Refining a nanobody against a DUF2384 domain-containing protein from Rhizobiaceae

The target is a DUF2384 domain-containing protein from Rhizobiaceae, and the binder is a nanobody.

Target sequence: MRTSANMPIRQRLEVASHGQIHSYNGTTVLELTKLGFSVEELHRFVAPRRTLARRIANGEPLTIGENDGALRVARVMKLAERVFGDIGRAQKWLRKPNRGMQGIVPIDLLEAESGAVLVEQALHQIDHGIYV

Starting nanobody: QVQLQESGGGLVQAGGSLRLSCAVSGSGGRLLMVGWYRQAPGKQREFVASIYSDGSISYRDSVKGRFTISRDNAKNTVYLQMNSLKPEDTAVYYCNAIFYDEDEDEDLREYWGQGTQVTVSS

The two are predicted to dock like this:
Amino acid sequence: MRTSANMPIRQRLEVASHGQIHSYNGTTVLELTKLGFSVEELHRFVAPRRTLARRIANGEPLTIGENDGALRVARVMKLAERVFGDIGRAQKWLRKPNRGMQGIVPIDLLEAESGAVLVEQALHQIDHGIYV
Amino acid sequence: QVQLQESGGGLVQAGGSLRLSCAVSGSGGRLLMVGWYRQAPGKQREFVASIYSDGSISYRDSVKGRFTISRDNAKNTVYLQMNSLKPEDTAVYYCNAIFYDEDEDEDLREYWGQGTQVTVSS
Repeated sequence: MRTSANMPIRQRLEVASHGQIHSYNGTTVLELTKLGFSVEELHRFVAPRRTLARRIANGEPLTIGENDGALRVARVMKLAERVFGDIGRAQKWLRKPNRGMQGIVPIDLLEAESGAVLVEQALHQIDHGIYV
Repeated sequence: QVQLQESGGGLVQAGGSLRLSCAVSGSGGRLLMVGWYRQAPGKQREFVASIYSDGSISYRDSVKGRFTISRDNAKNTVYLQMNSLKPEDTAVYYCNAIFYDEDEDEDLREYWGQGTQVTVSS
């Protein structure tokens, strides 16, 4: 029998981290609305409109890229909630043009991982800059 | 056109109970989820409970064990039984529903009720 060392590194990380990597499927992706996102906003971050609707209606698994989009949004929003103390304030911050980002609206950066990192950096600066 | 009609709100003493109802009418496709949110004055709206078409249920941690969501498919109605009410539960409670529109668009449609006031006095 082959050992786990022969599996692709991503697959080995999922096996080794059992229960540490959160994964969404069509049924659970609606949990993002508990973080203050509308259903219509999910198609920006997760999957195109018809595809997302079908995945949710039929409980279909998300693709790796779709799941990465859902996890990205959840990750950034959970950090924002911690920084601002509640979902509503976090959502308001995400939707306002940000002077430190040259007027970019932070939520618009969440469509890609590189943008999400910039938003997280800004949130960490708020969290630490207030105290520095 | 889908309409959500909430009922059952009111004034109750702390420790008391209320049962909210959300009657879902109209045709918007396949009903995927019905949920309850609440909003206290000066606060942001927050999730309370949801029930999915497959019967799975989710609650806000602060209401677990006190609130129960249920569905009567024959009446197309979702209930929120609220027991052991606390002054902190005072809010306007909103019903929320998500449908899958299987028609040409194959899209998700989200609907909200107008809200019902729950007031818990100490």

Every structure and every binding effect described here is a computed prediction, and none of these nanobodies has been made or tested in a laboratory. Residues are numbered sequentially along each chain.

Round one makes the edit R30V, in the nanobody's first CDR loop. It is predicted to diminish binding greatly, so the starting design remains the working design. Arg30 hydrogen-bonds to the target's Asn58. Valine has no polar group in its side chain and cannot make that bond, which is a likely reason for the loss. The modelled complex with valine is too uncertain for its new contacts to be read.

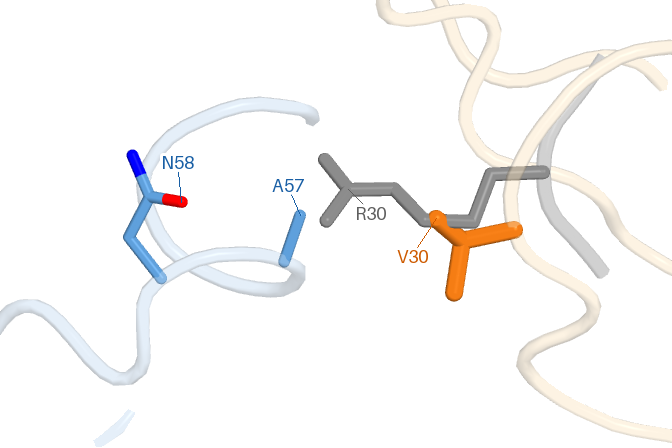
Close-up of R30V, with the old side chain in gray, the new one in orange, and the target's Ala57 and Asn58 in blue. In every panel, a dashed line is a polar contact in that particular model; some don't hold up in repeat predictions, and the text doesn't count them.

Round two makes R30L + D107W, pairing the same first-loop position with one in the third CDR loop. The pair is predicted to diminish binding by a large margin, and the working design stays as it was. Arg30 brings its hydrogen bond to the target's Asn58, while Asp107 packs against the target's Arg49 and forms a salt bridge with it. Leucine and tryptophan are both uncharged, so the salt bridge cannot survive, and leucine cannot replace arginine's hydrogen bond. Either loss could matter; the round does not separate them, and the model gives no dependable view of the new contacts.

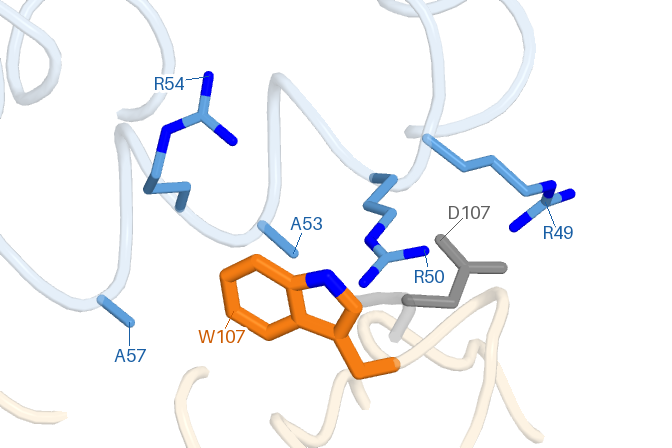
Close-up of D107W, with the target's Arg49, Arg50, Ala53, Arg54 and Ala57.

Round three makes S58E, in the second CDR loop. This edit is predicted to diminish binding, and it is not kept. Ser58 hydrogen-bonds to the target's Lys34 and packs against it. A glutamate facing a lysine looks attractive on charge alone, so the result is a useful caution: opposite charges do not guarantee a better fit. Glutamate is also bulkier than serine, and the space may not suit it, but the placement of the new side chain is too unsure to show this.

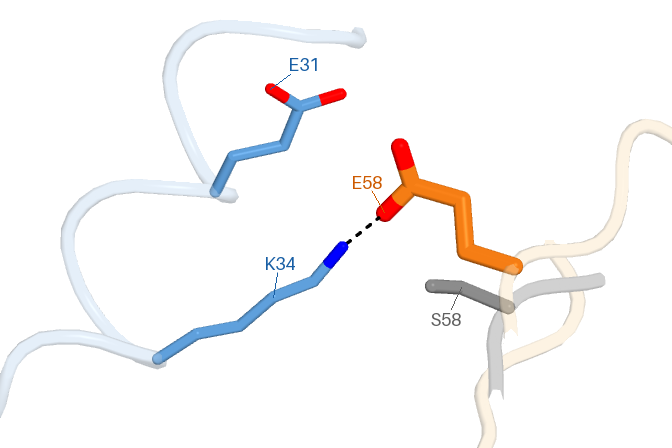
Close-up of S58E, with the target's Glu31 and Lys34.

Round four makes Y100W + D105N, both in the third CDR loop. Together they are predicted to diminish binding, and the working design does not change. Tyr100 lies against the target's Ala53, Arg54 and Ala57, and the backbone of Asp105 hydrogen-bonds to the target's Arg50. Tryptophan keeps an aromatic ring but is larger than tyrosine, and asparagine gives up aspartate's negative charge beside an arginine. Either change may contribute. The model does not settle on an arrangement that would tell them apart.

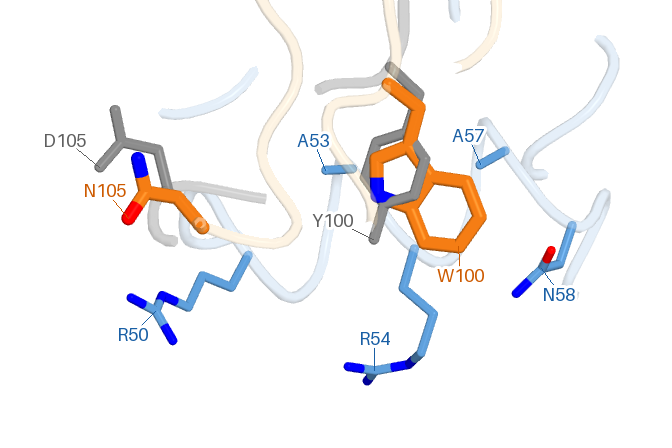
Close-up of Y100W + D105N, with the target's Arg50, Ala53, Arg54, Ala57 and Asn58.

Round five makes D105T + D107E, again in the third CDR loop. The pair is predicted to boost binding and becomes the new working design. The backbone of residue 105 still hydrogen-bonds to the target's Arg50 after the change to threonine. Glu107 still packs against the target's Arg49, though the salt bridge that Asp107 made is no longer seen, and Tyr100 loses its contact with the target's Arg54. On contacts alone this looks like a small step backward, so they do not explain the gain. Nor can it be assigned to one edit of the two.

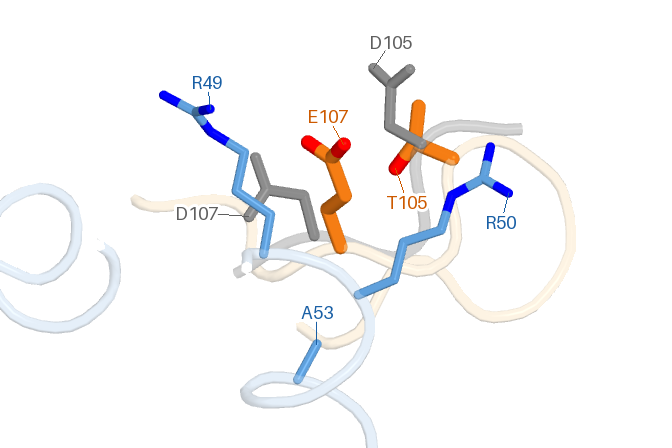
Close-up of D105T + D107E, with the target's Arg49, Arg50 and Ala53.

Round six makes R30D, returning to the first CDR loop. It is predicted to diminish binding strongly, and the edit is dropped. In the working design the side chain of Arg30 hydrogen-bonds to the backbone of the target's Ala57 and to Asn58, and it also packs against Ala57. Aspartate is shorter and carries the opposite charge, so it probably cannot stand in for arginine in these roles. No reliable placement of the aspartate emerges from the model.

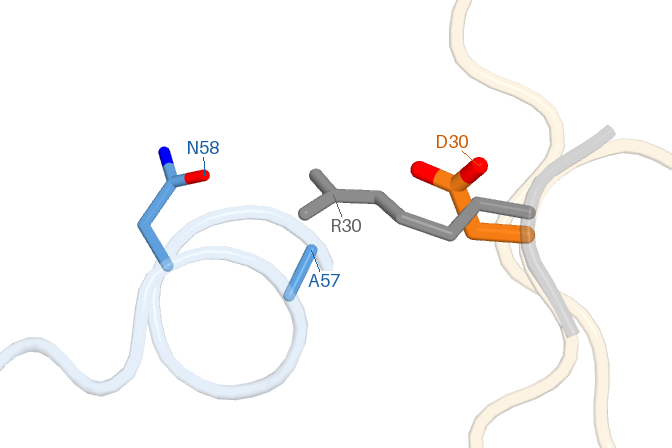
Close-up of R30D, with the target's Ala57 and Asn58.

Round seven makes Y100I, in the third CDR loop. Binding is predicted to diminish greatly, so tyrosine stays. Tyr100 packs against the target's Ala53 and Ala57, two small nonpolar residues. Isoleucine is nonpolar too, but it is smaller and has no aromatic ring, so it probably covers this surface less well. Greasiness alone, then, seems not to be enough here. The new complex is not modelled firmly enough to check the contacts directly.

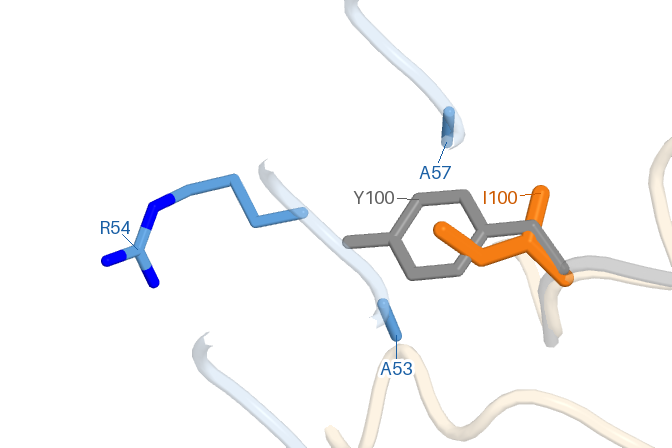
Close-up of Y100I, the variant laid onto the earlier design's pose, with the target's Ala53, Arg54 and Ala57.

Round eight makes E106G + E110S, both in the third CDR loop. The combination is predicted to boost binding, and the working design now carries both edits. Glu106 had packed against the target's Arg50 and formed a salt bridge with it; Gly106 only skims Arg49, Arg50 and Ala53. Glu110 had packed against the target's Val39, whereas the backbone of Ser110 hydrogen-bonds to the target's Glu40. Elsewhere, the binder's Leu108 gains a contact with Ile56, while Ser58 stops packing on Lys34 and Ile98 leaves Leu30. One plausible reason for the gain is that removing Glu110 takes a negative charge away from the target's own Glu40. The two edits were made together, however, so neither can claim the improvement.

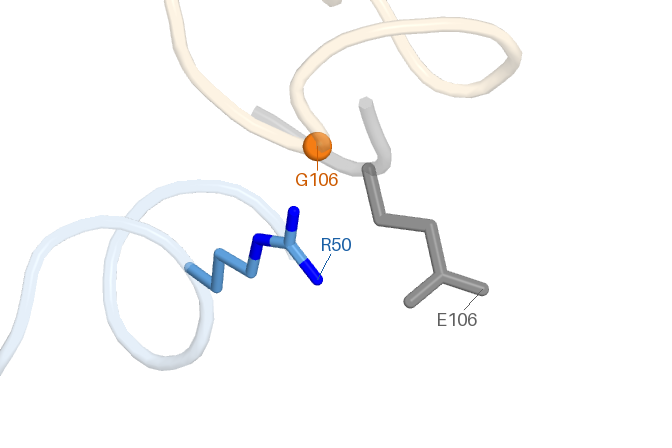
Close-up of E106G, with the target's Arg50.

Round nine makes D54E + S110Y, one edit in the second CDR loop and one in the third. The outcome is predicted to diminish binding by a wide margin, and neither edit is carried forward. Residue 54 hardly changes its role, coming only lightly near the target's Thr27 before and after. At position 110 the backbone hydrogen bond to the target's Glu40 disappears, and the new tyrosine packs on Val39 instead. Ile98 and Leu108 both lose their contacts with Val39, although Ile98 picks up Leu30, and Gln44 leaves Gly88. The bulky tyrosine may be crowding its neighbors off Val39, though the round does not test it alone.

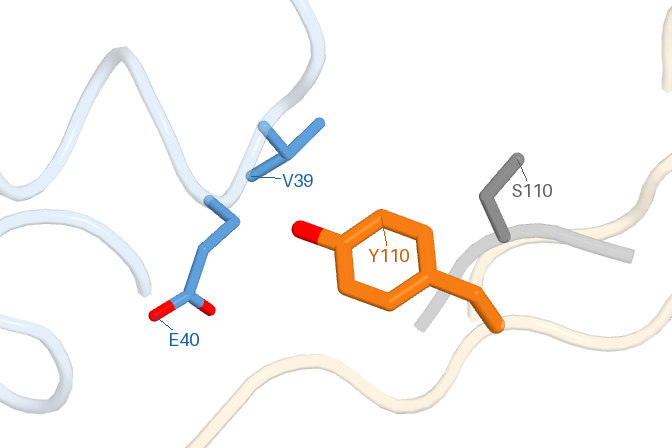
Close-up of S110Y, with the target's Val39 and Glu40.

Round ten makes I98L + S110R, both in the third CDR loop. These edits are predicted to diminish binding severely, and the working design is unchanged. Ile98 packs against the target's Val39, and the backbone of Ser110 hydrogen-bonds to Glu40. Leucine is about as nonpolar as isoleucine but differently shaped, while arginine is far larger than serine. Arginine's positive charge might be expected to favor Glu40, yet the pair fares badly. Size could be part of the problem, but the modelled contacts are too uncertain to say which edit does the harm.

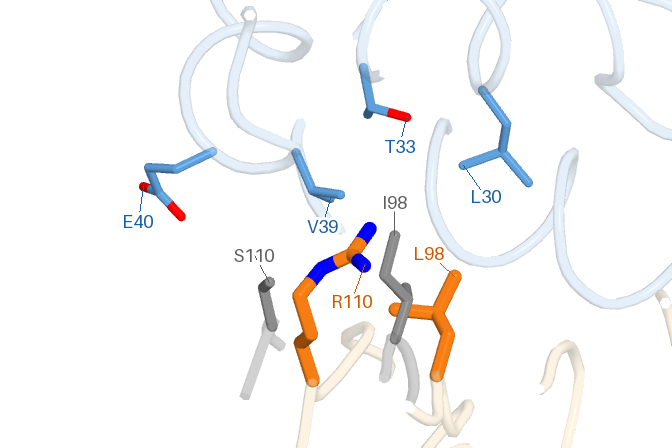
Close-up of I98L + S110R, with the target's Leu30, Thr33, Val39 and Glu40.

Round eleven makes Y52D, in the second CDR loop. It is predicted to boost binding, and the working design takes it on. Tyr52 had packed against the target's Leu30; Asp52 keeps no steady contact with the target at all. The gains appear at other binder positions: Arg30 packs on Ala57, Ser58 packs on Lys34, and Ser110 adds a further hydrogen bond to Glu40. These may account for the improvement, though the contacts do not show how a change at position 52 brings them about. A residue that touches the target is not always one worth keeping.

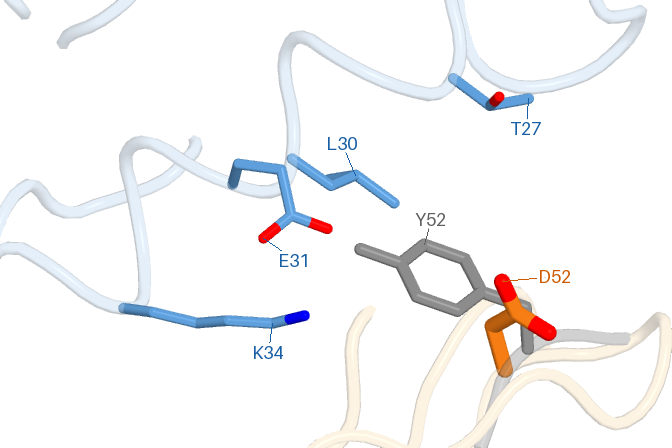
Close-up of Y52D, with the target's Thr27, Leu30, Glu31 and Lys34.

Round twelve makes S58Y + Y100I, in the second and third CDR loops. The pair is predicted to diminish binding greatly, and it is set aside. Ser58 both hydrogen-bonds to and packs on the target's Lys34, and Tyr100 packs on Ala53 and Ala57. Y100I was already predicted to be very harmful alone in an earlier working design, so it may be enough to explain this result. That leaves S58Y without a fair test, and the new contacts cannot be read with confidence.

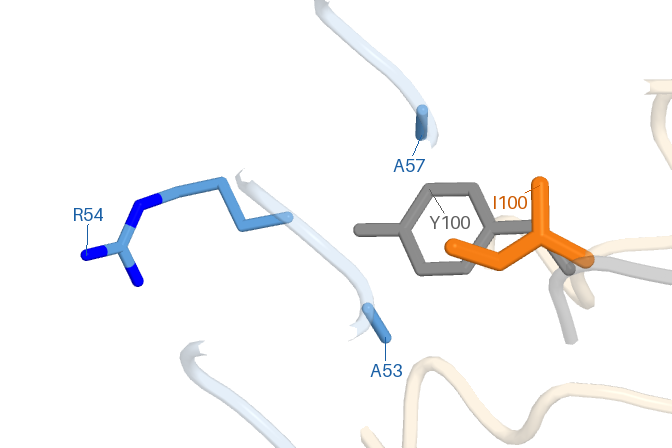
Close-up of Y100I, with the target's Ala53, Arg54 and Ala57.

Round thirteen makes Y100Q + G106Q, both in the third CDR loop. Binding is again predicted to diminish by a large amount, and the edits are not kept. Gln100 finds contacts of its own: its side chain hydrogen-bonds to the backbone of the target's Ala53 and packs on Ile56 and Ala57. Gln106 lies only loosely near Ala53, Arg54 and Ala57. But the nanobody shifts on the target, and Arg30 loses its packing on Ala57 and its hydrogen bonds to Ala57 and Asn58. Losing that anchor probably outweighs what Gln100 gains.

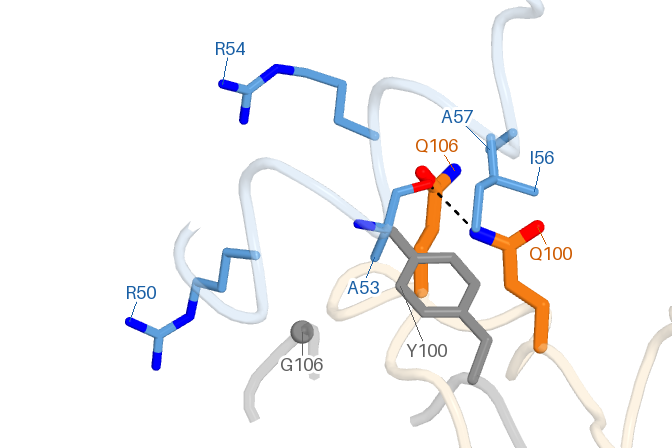
Close-up of Y100Q + G106Q, with the target's Arg50, Ala53, Arg54, Ile56 and Ala57.

Round fourteen makes Y100W + S110N, both in the third CDR loop. This pair is predicted to diminish binding heavily, leaving the working design in place. Trp100 touches more of the target than tyrosine did, reaching Ala53, Arg54, Ala57 and Asn58. Asn110 packs on Val39 and keeps the backbone hydrogen bond to Glu40, but the second hydrogen bond to Glu40 goes. Arg30 also stops packing on Ala57, perhaps because the larger tryptophan crowds it. More contact at one position does not ensure a better interface.

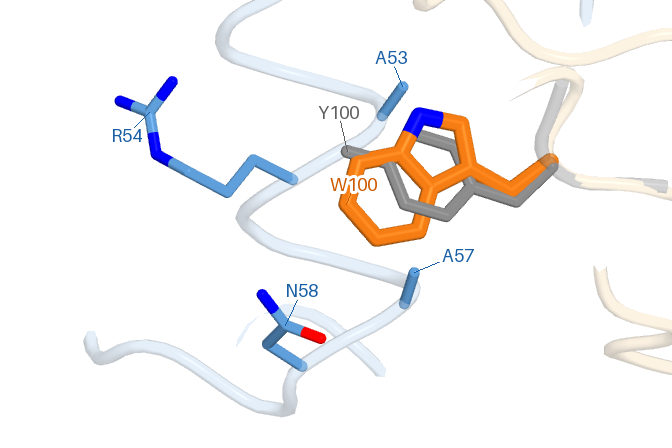
Close-up of Y100W, with the target's Ala53, Arg54, Ala57 and Asn58.

Round fifteen makes L32T + G106R, in the first and third CDR loops. Together they are predicted to diminish binding greatly, so both are left out. Thr32 still packs on the target's Ala57, as Leu32 did. Arg106 packs on the target's Arg50, where two positive charges would be expected to repel each other. The nanobody shifts, and contacts disappear elsewhere: Arg30 with Ala57, Tyr37 with the backbone of Thr33, and the packing of Ser58 on Lys34. The like charges are a reasonable suspect, but L32T may contribute as well.

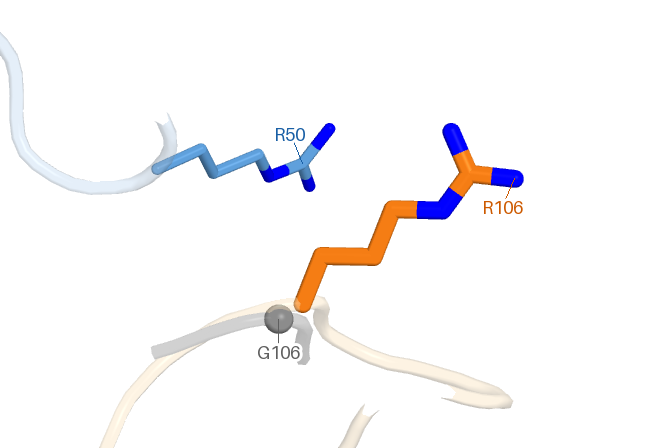
Close-up of G106R, with the target's Arg50.

Round sixteen makes I98A, in the third CDR loop. It is predicted to diminish binding by a large margin, and isoleucine is retained. Ile98 packs against the target's Val39. Alanine is nonpolar but much smaller, so it probably leaves part of that contact unfilled. The model does not place the altered loop surely enough to confirm this.

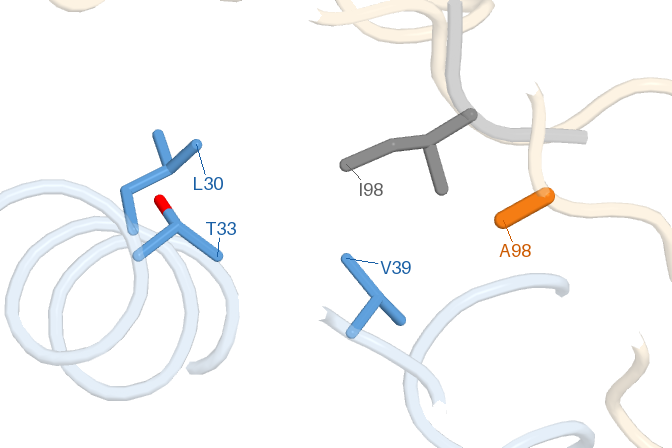
Close-up of I98A, with the target's Leu30, Thr33 and Val39.

The best design overall is the one reached in round eleven, carrying Y52D + D105T + E106G + D107E + E110S. It is predicted to bind far better than the starting nanobody, and its modelled interface is a confident one.

Final nanobody: QVQLQESGGGLVQAGGSLRLSCAVSGSGGRLLMVGWYRQAPGKQREFVASIDSDGSISYRDSVKGRFTISRDNAKNTVYLQMNSLKPEDTAVYYCNAIFYDEDETGELRSYWGQGTQVTVSS

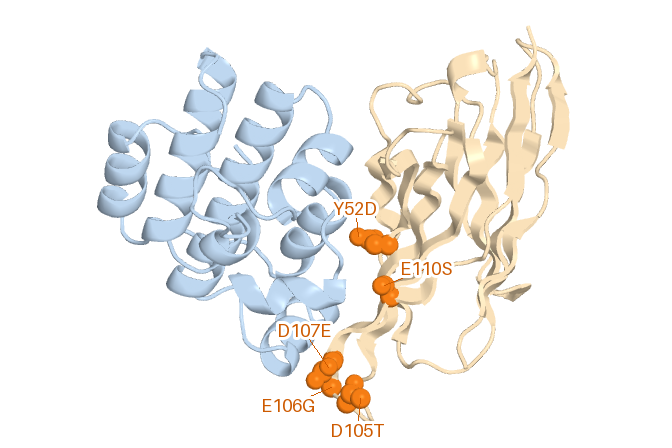
The whole final complex, with the target in pale blue, the binder in pale orange, and the side chains that differ from the start as orange spheres.

Taken together, the predictions favor a binder that keeps a few well-matched anchors on this target. At position 30 they favor arginine, which hydrogen-bonds to the target's Ala57 backbone and Asn58; valine and aspartate fail there alone, and leucine fails alongside another edit. At position 100 they favor tyrosine against Ala53 and Ala57. Isoleucine fails alone, while tryptophan and glutamine fail only in company, so the case against those two is less certain. At position 98 they favor isoleucine against Val39, since alanine is too small; leucine was tried only in a pair.

Position 58 seems to want a small polar residue beside Lys34: serine serves well and glutamate does not, while tyrosine remains unsettled. Position 110 also appears to suit a small residue, with serine bonding to Glu40. Tyrosine, arginine and asparagine all appear in losing pairs there, so this lesson is likely but not isolated. Near the target's Arg49 and Arg50, threonine at 105, glycine at 106 and glutamate at 107 belong to the best design, though each arrived with a partner. Position 52 needs no direct contact, and aspartate is favored over tyrosine there.

What the predictions advise against is swapping out Arg30, trimming the side chains at 98 and 100, and adding bulk at 58 or 110. A positive charge at 106, facing Arg50, also looks unwise. New contacts are worth little if they cost the anchors already in place.